The surface our binder covers is formed mainly by helices, with a little help from loops. It mixes exposed hydrophobic side chains with small serines and glycines, and it includes charged arginines. It belongs to an anti-sigma factor antagonist from Bacillota.

Here is the target: MDIRSEKVGDVLVVRVSGELDLATAGEFRHRVDADLDRFGSRDVVIDFSELGFLDSSGLGALLGRYRRVAERGGRVAVSGCAPHVRRVLELSGVMRIIACHPSVREAVAAFGGDTSSASGGGVP

And here is our starting point, a 77-residue helical minibinder: SNEEEEEEEEEEEEEEEEEIELLKEIIEILLEKMERQGVDPKEVERKKKKFIKVLKQRDVPALRELKKEMFKILDSQ

Predicted complex (target, then binder):
Amino acid sequence: MDIRSEKVGDVLVVRVSGELDLATAGEFRHRVDADLDRFGSRDVVIDFSELGFLDSSGLGALLGRYRRVAERGGRVAVSGCAPHVRRVLELSGVMRIIACHPSVREAVAAFGGDTSSASGGGVP
Amino acid sequence: SNEEEEEEEEEEEEEEEEEIELLKEIIEILLEKMERQGVDPKEVERKKKKFIKVLKQRDVPALRELKKEMFKILDSQ
Repeated sequence: MDIRSEKVGDVLVVRVSGELDLATAGEFRHRVDADLDRFGSRDVVIDFSELGFLDSSGLGALLGRYRRVAERGGRVAVSGCAPHVRRVLELSGVMRIIACHPSVREAVAAFGGDTSSASGGGVP
Repeated sequence: SNEEEEEEEEEEEEEEEEEIELLKEIIEILLEKMERQGVDPKEVERKKKKFIKVLKQRDVPALRELKKEMFKILDSQ
């Protein structure tokens, strides 16, 4: 598993390559948490465009990040899922909790578009 | 061989444990959403009690059904 992170606007983008499973879930958790702190971001897009495998342990790690980000008032989305990865998210019900977009650009735009003037609403 | 049978049993146990942990995470999130969305506190309490019971029993079919029921409740909000 390889993880590469960048900031796009105010959004952390975490690109995950290879497999997200029992063997790699711990590293994924640590890296996302560390990068959120390092980049000072509230919102995160997990880019699965190079992810080849996702199982229940990987879904659990993803949901754990969703919960931590939500506790801080942030949002999580995923992007670029191959058909077999999307199917895992659909069958588990996770896609009803975490939004999935065709691309990083669309995921980031969804966050920016709804936070334009409404960011003064008082919720971080 | 006996090695293949032992590996298959270990894989089934690991898969079951992985599914239980996933269902636990999902149901905990759904409980938080039900509370935040103002679902009747008596209904939330009933779901919490059922969750604790079926999780202790490690009853995967019951956990799946509970997940479906809770999604339906949230969809009706």

Every structure and binding effect we discuss is computed, and none is measured. The binder meets the target with its first and third helices. Each round makes its substitutions on the best design so far, which we call the template.

We begin with I to Q at position 29 and F to D at position 71. The binder's I29 rests against target L63, Y66, R67 and I97, and its F71 against G93, R96 and I97. This variant is expected to bind far more weakly than the template. No reliable complex emerges, perhaps because both substitutions bring polar groups to largely nonpolar surfaces.

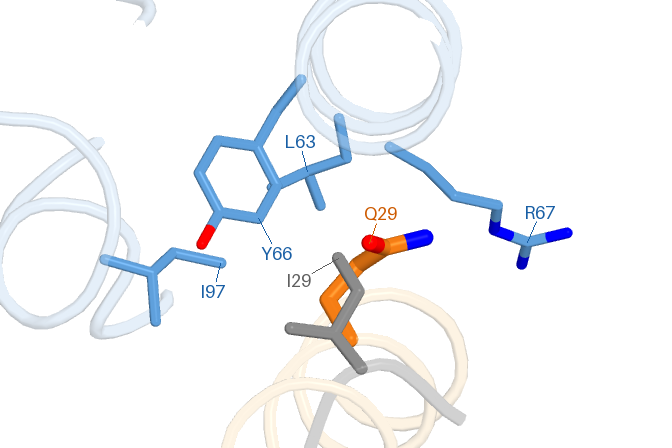
I to Q at position 29 near target L63, Y66, R67 and I97, with the old side chain gray, the new one orange and target residues blue. Throughout, dashed lines are the polar contacts of just the one model drawn; the text goes by what most predictions agree on, which may be fewer bonds.

Round two pairs I to V at that same position 29 with K to A at position 33, where the lysine hydrogen-bonds to target Y66. Predicted affinity falls sharply, and again the binder has no dependable placement. Shortening both side chains may leave too little contact around Y66, though we cannot apportion the loss.

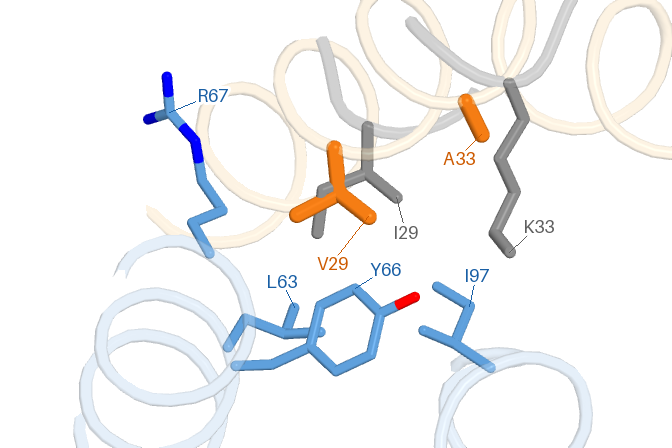
I to V at position 29 and K to A at position 33, with target L63, Y66, R67 and I97.

Next come E to S at position 18 and F to Y at position 71. The binder's E18 hydrogen-bonds to target S57 but sits near the like-charged D55, while F71 lies on G93, R96 and I97. The pair is likely a setback. The serine only grazes target S56 and S57. The tyrosine keeps R96 and hydrogen-bonds to the G93 backbone, but gives up I97, which may be a poor trade.

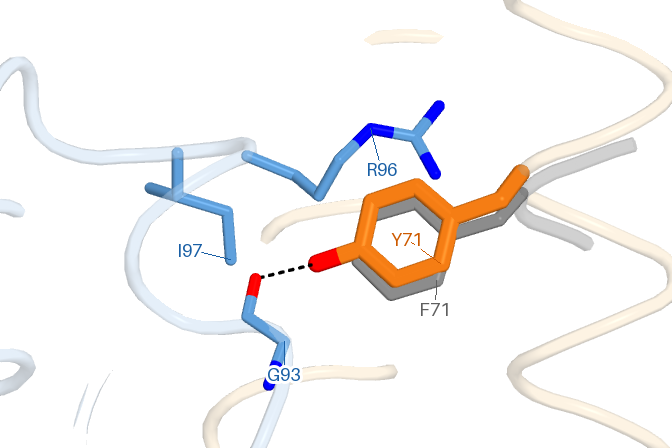
F to Y at position 71, with target G93, R96 and I97.

Round four is E to L at position 28, whose glutamate forms a salt bridge with target R67. This likely disfavors complex formation. The leucine finds no lasting partner, so a charge pair seems to be lost with nothing in return.

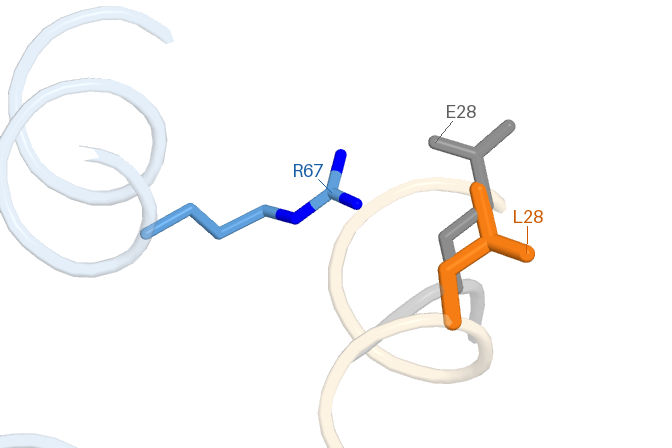
E to L at position 28, with target R67.

Now we take F to Y at position 71 alone, replacing the ring that touches target G93, R96 and I97. We expect weaker binding than with the template. The tyrosine again gains the G93 hydrogen bond and loses I97. Elsewhere, binder K33 loses its bond to Y66, and E18 its unfavorable closeness to D55. One added hydroxyl is enough to hurt, perhaps by drawing the ring off its hydrophobic partner.

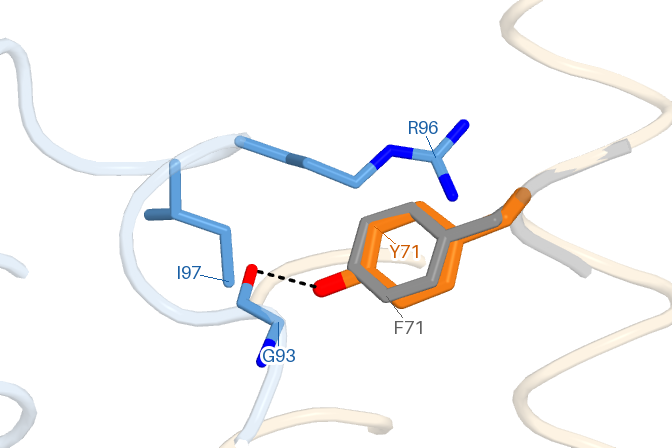
F to Y at position 71 as a single substitution, with target G93, R96 and I97.

Round six combines I to Y at position 29, in the cluster around target L63 and I97, with D to W at position 75, which forms a salt bridge with target R96. Computed affinity drops steeply, and no trustworthy arrangement appears. Crowding at 29, the missing charge at 75, or both could be responsible.

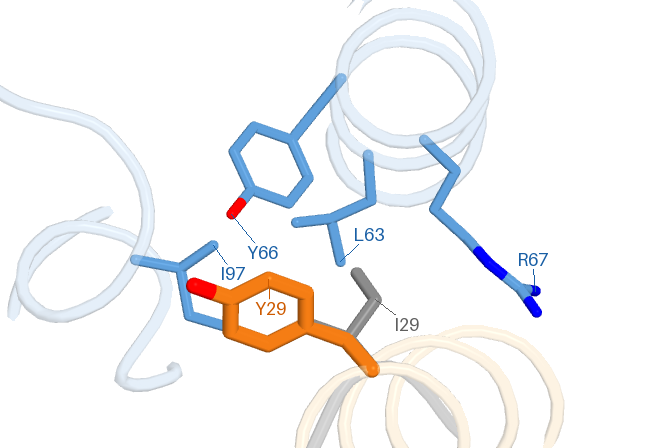
I to Y at position 29, with the variant laid onto the earlier design's pose beside target L63, Y66, R67 and I97.

Then we have E to D at position 18, next to target D55 and S57, and F to N at position 71, over G93, R96 and I97. This is likely a major setback, with no credible binding geometry to inspect. Aspartate keeps the negative charge at 18, and a small amide is plausibly a poor stand-in for the ring.

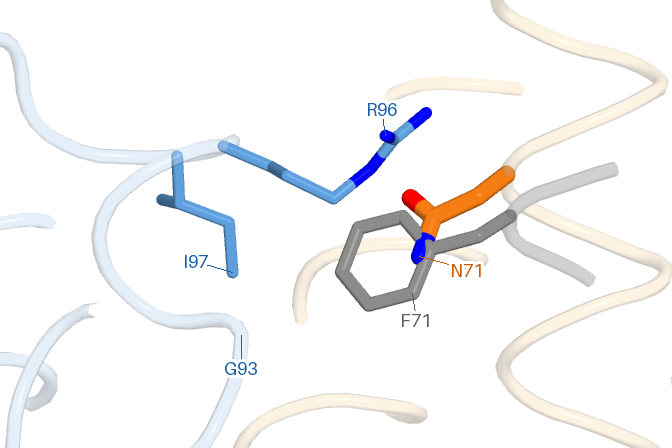
F to N at position 71, with target G93, R96 and I97.

Round eight revisits the glutamate paired with target R67, with E to W at position 28. Complex formation is likely disfavored. The tryptophan does lie against R67, but its position's salt bridge is gone, as is the one from binder E32. Together with the leucine result, this suggests that nonpolar bulk does not replace an acid here.

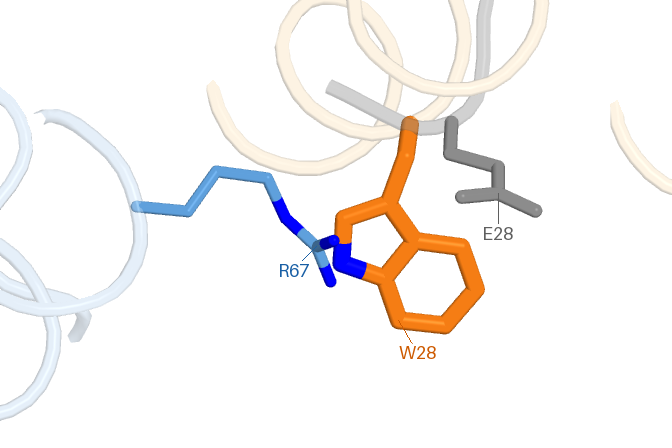
E to W at position 28, with target R67.

In round nine we make E to A at position 18 and L to M at position 22. The glutamate bonds to target S57 close to D55, and the leucine touches S56 and L59. This variant is predicted to bind more strongly than the template. The alanine nestles against S56 and S57 without the charge repulsion, and the flexible methionine keeps the leucine's partners. Either could be helping, and serine at 18, also uncharged, brought no evident rescue earlier. Both substitutions go into our new template.

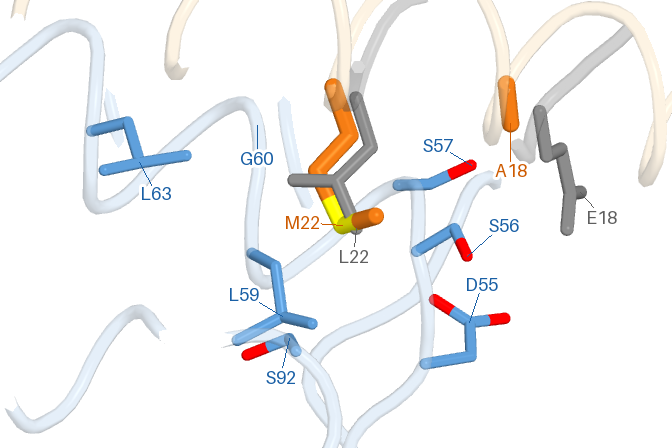
L to M at position 22 and E to A at position 18, with target D55, S56, S57, L59, G60, L63 and S92.

On that background we try E to M at position 19, which only brushes target S56, and M to R at position 22, which contacts S56 and L59. Predicted affinity decreases greatly. M19 makes no stable contact. The arginine keeps both partners and adds a hydrogen bond to S56, while binder A18 loses S57. A charge beside hydrophobic L59 is a plausible cost, although the substitutions are not tested separately.

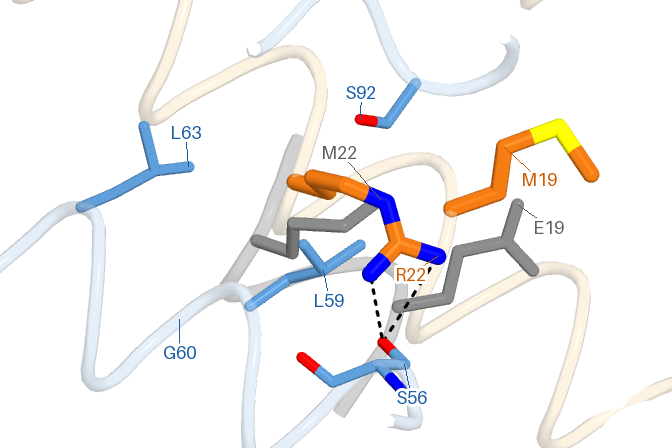
M to R at position 22 and E to M at position 19, with target S56, L59, G60, L63 and S92.

Round eleven is K to R at position 67 of the binder, where the lysine hydrogen-bonds to the backbone of target S92. It is likely a wash. The arginine preserves that bond and adds some packing on S92, so either long, basic donor seems to serve. The template keeps its lysine.

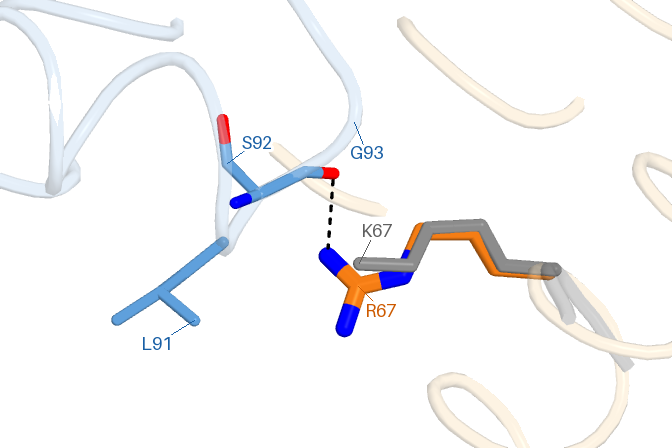
K to R at binder position 67, with target L91, S92 and G93.

Next is E to K at position 32, another salt-bridge partner of target R67. This likely leaves complex formation about unaffected, and the template stands. The lysine has no persistent target contact. Perhaps this bridge is dispensable because binder E25 and E28 also offer R67 negative charge.

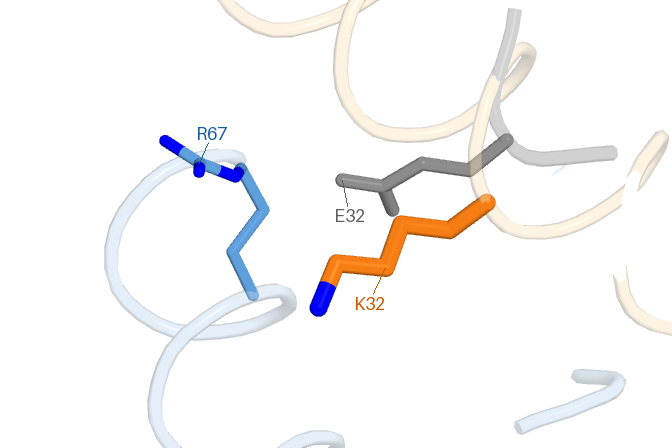
E to K at position 32, with target R67.

Round thirteen brings I to L at position 29 and D to N at position 75. The isoleucine touches target L63, Y66, R67 and I97, and the aspartate pairs with R96. We expect much weaker binding than with the template. The leucine retains only Y66, and the asparagine reduces the salt bridge to a hydrogen bond. Side-chain shape and charge may both matter, even in substitutions that look conservative.

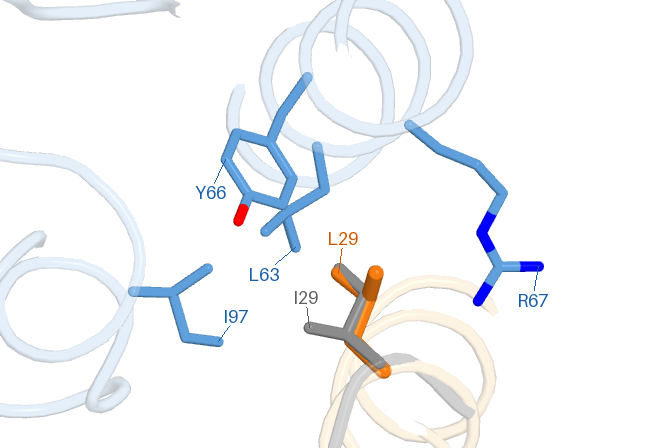
I to L at position 29, with target L63, Y66, R67 and I97.

Now consider I to F at position 26, which sits against target L63 and I97. Predicted affinity increases. The ring keeps those partners and reaches S92, G93 and V94, apparently filling space the isoleucine left open. Its binder neighbors adjust: M22 trades S56 for G60 and L63, K33 gains I97, E25 loses L63, and F71 loses G93. This variant becomes the template.

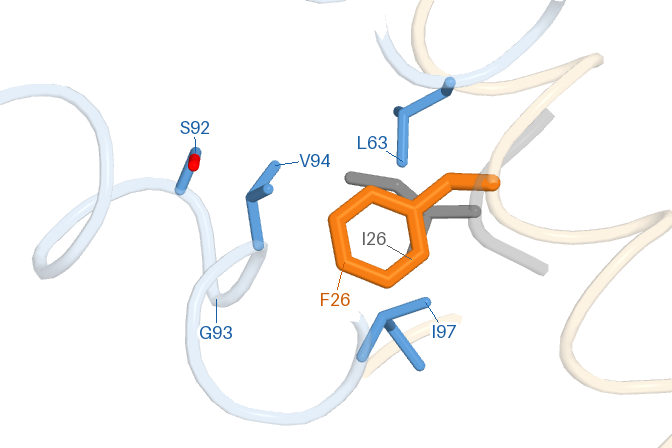
I to F at position 26, with target L63, S92, G93, V94 and I97.

Round fifteen is F to K at position 71, whose ring now rests on target R96 and I97. This is likely a severe setback. The lysine loses that packing and puts a positive charge near R96, and binder K33 slips off I97. Repulsion probably compounds the loss of the ring.

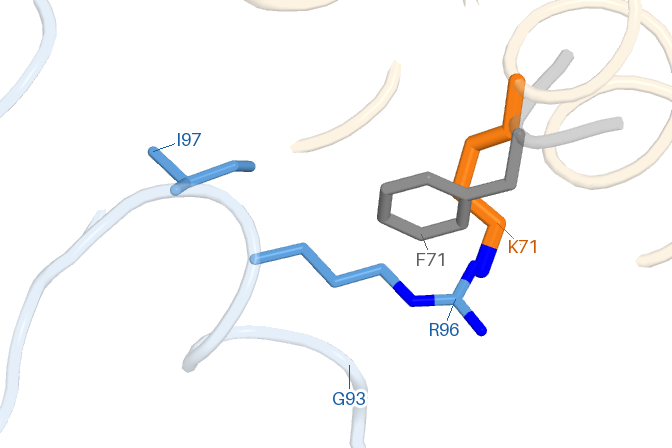
F to K at position 71, with target G93, R96 and I97.

We turn to E to D at position 19, which has only glancing contact with target S56. Complex formation is likely about unchanged, so we keep the template. The aspartate gains a hydrogen bond to S56, but such a bond at the rim may do little better than one to water.

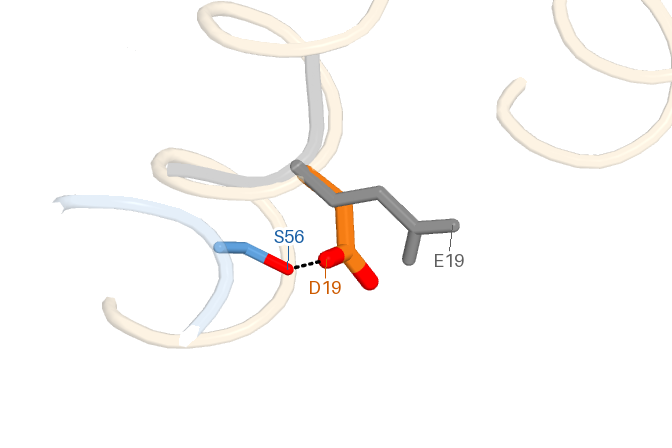
E to D at position 19, with target S56.

Round seventeen makes R to M at position 58, in a binder loop, and A to G at position 62, in the third helix. Neither original residue holds a contact with the target. This variant is expected to bind on par with the template, which stays. The new residues are also away from the interface. Binder E28 does lose its bridge to R67 without evident cost, so that bridge alone may not explain the earlier results at 28.

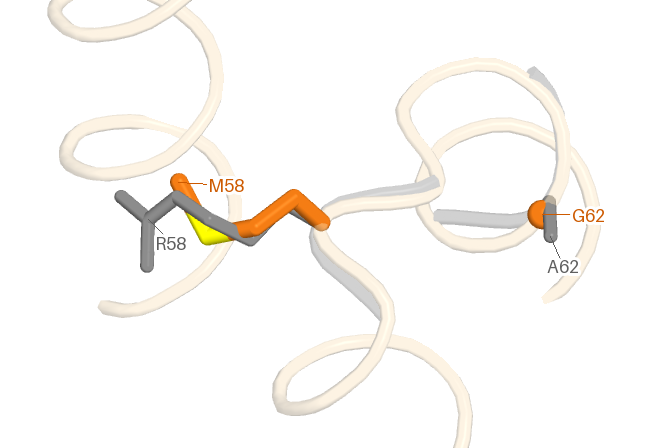
R to M at position 58 and A to G at position 62, with no target residue close enough to be drawn.

The best design overall is therefore the one from round fourteen, carrying E to A at position 18, L to M at position 22 and I to F at position 26: SNEEEEEEEEEEEEEEEAEIEMLKEFIEILLEKMERQGVDPKEVERKKKKFIKVLKQRDVPALRELKKEMFKILDSQ

Its complex is modelled with confidence, and it is predicted to bind far better than the starting design.

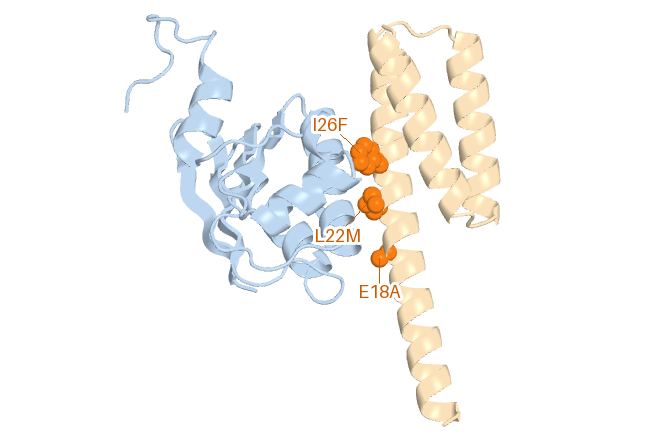
The whole final complex, with the target pale blue, the binder pale orange and side chains that differ from the start as orange spheres.

So what does this target want? The predictions favor a hydrophobic core of binder residues: methionine at 22 over target L59, G60 and L63, phenylalanine at 26 reaching from L63 to V94 and I97, isoleucine at 29 against L63, Y66, R67 and I97, and phenylalanine at 71 on R96 and I97. The evidence is cleanest at 26 and 71, where single substitutions isolate the effect. Every replacement at 29 fares badly, but always alongside another change.

Around that core, the predictions favor alanine at binder position 18, supported only together with methionine at 22, and a long, basic donor at 67 for the target's S92 backbone. They also favor keeping acids facing the target's arginines, with glutamate at 28 for R67 and, less certainly, aspartate at 75 for R96. Binder positions 19, 32, 58 and 62 appear to allow some latitude. What they advise against is polar or charged groups in the core, a positive charge at 71, nonpolar bulk at 28, and giving up hydrophobic packing to gain a hydrogen bond.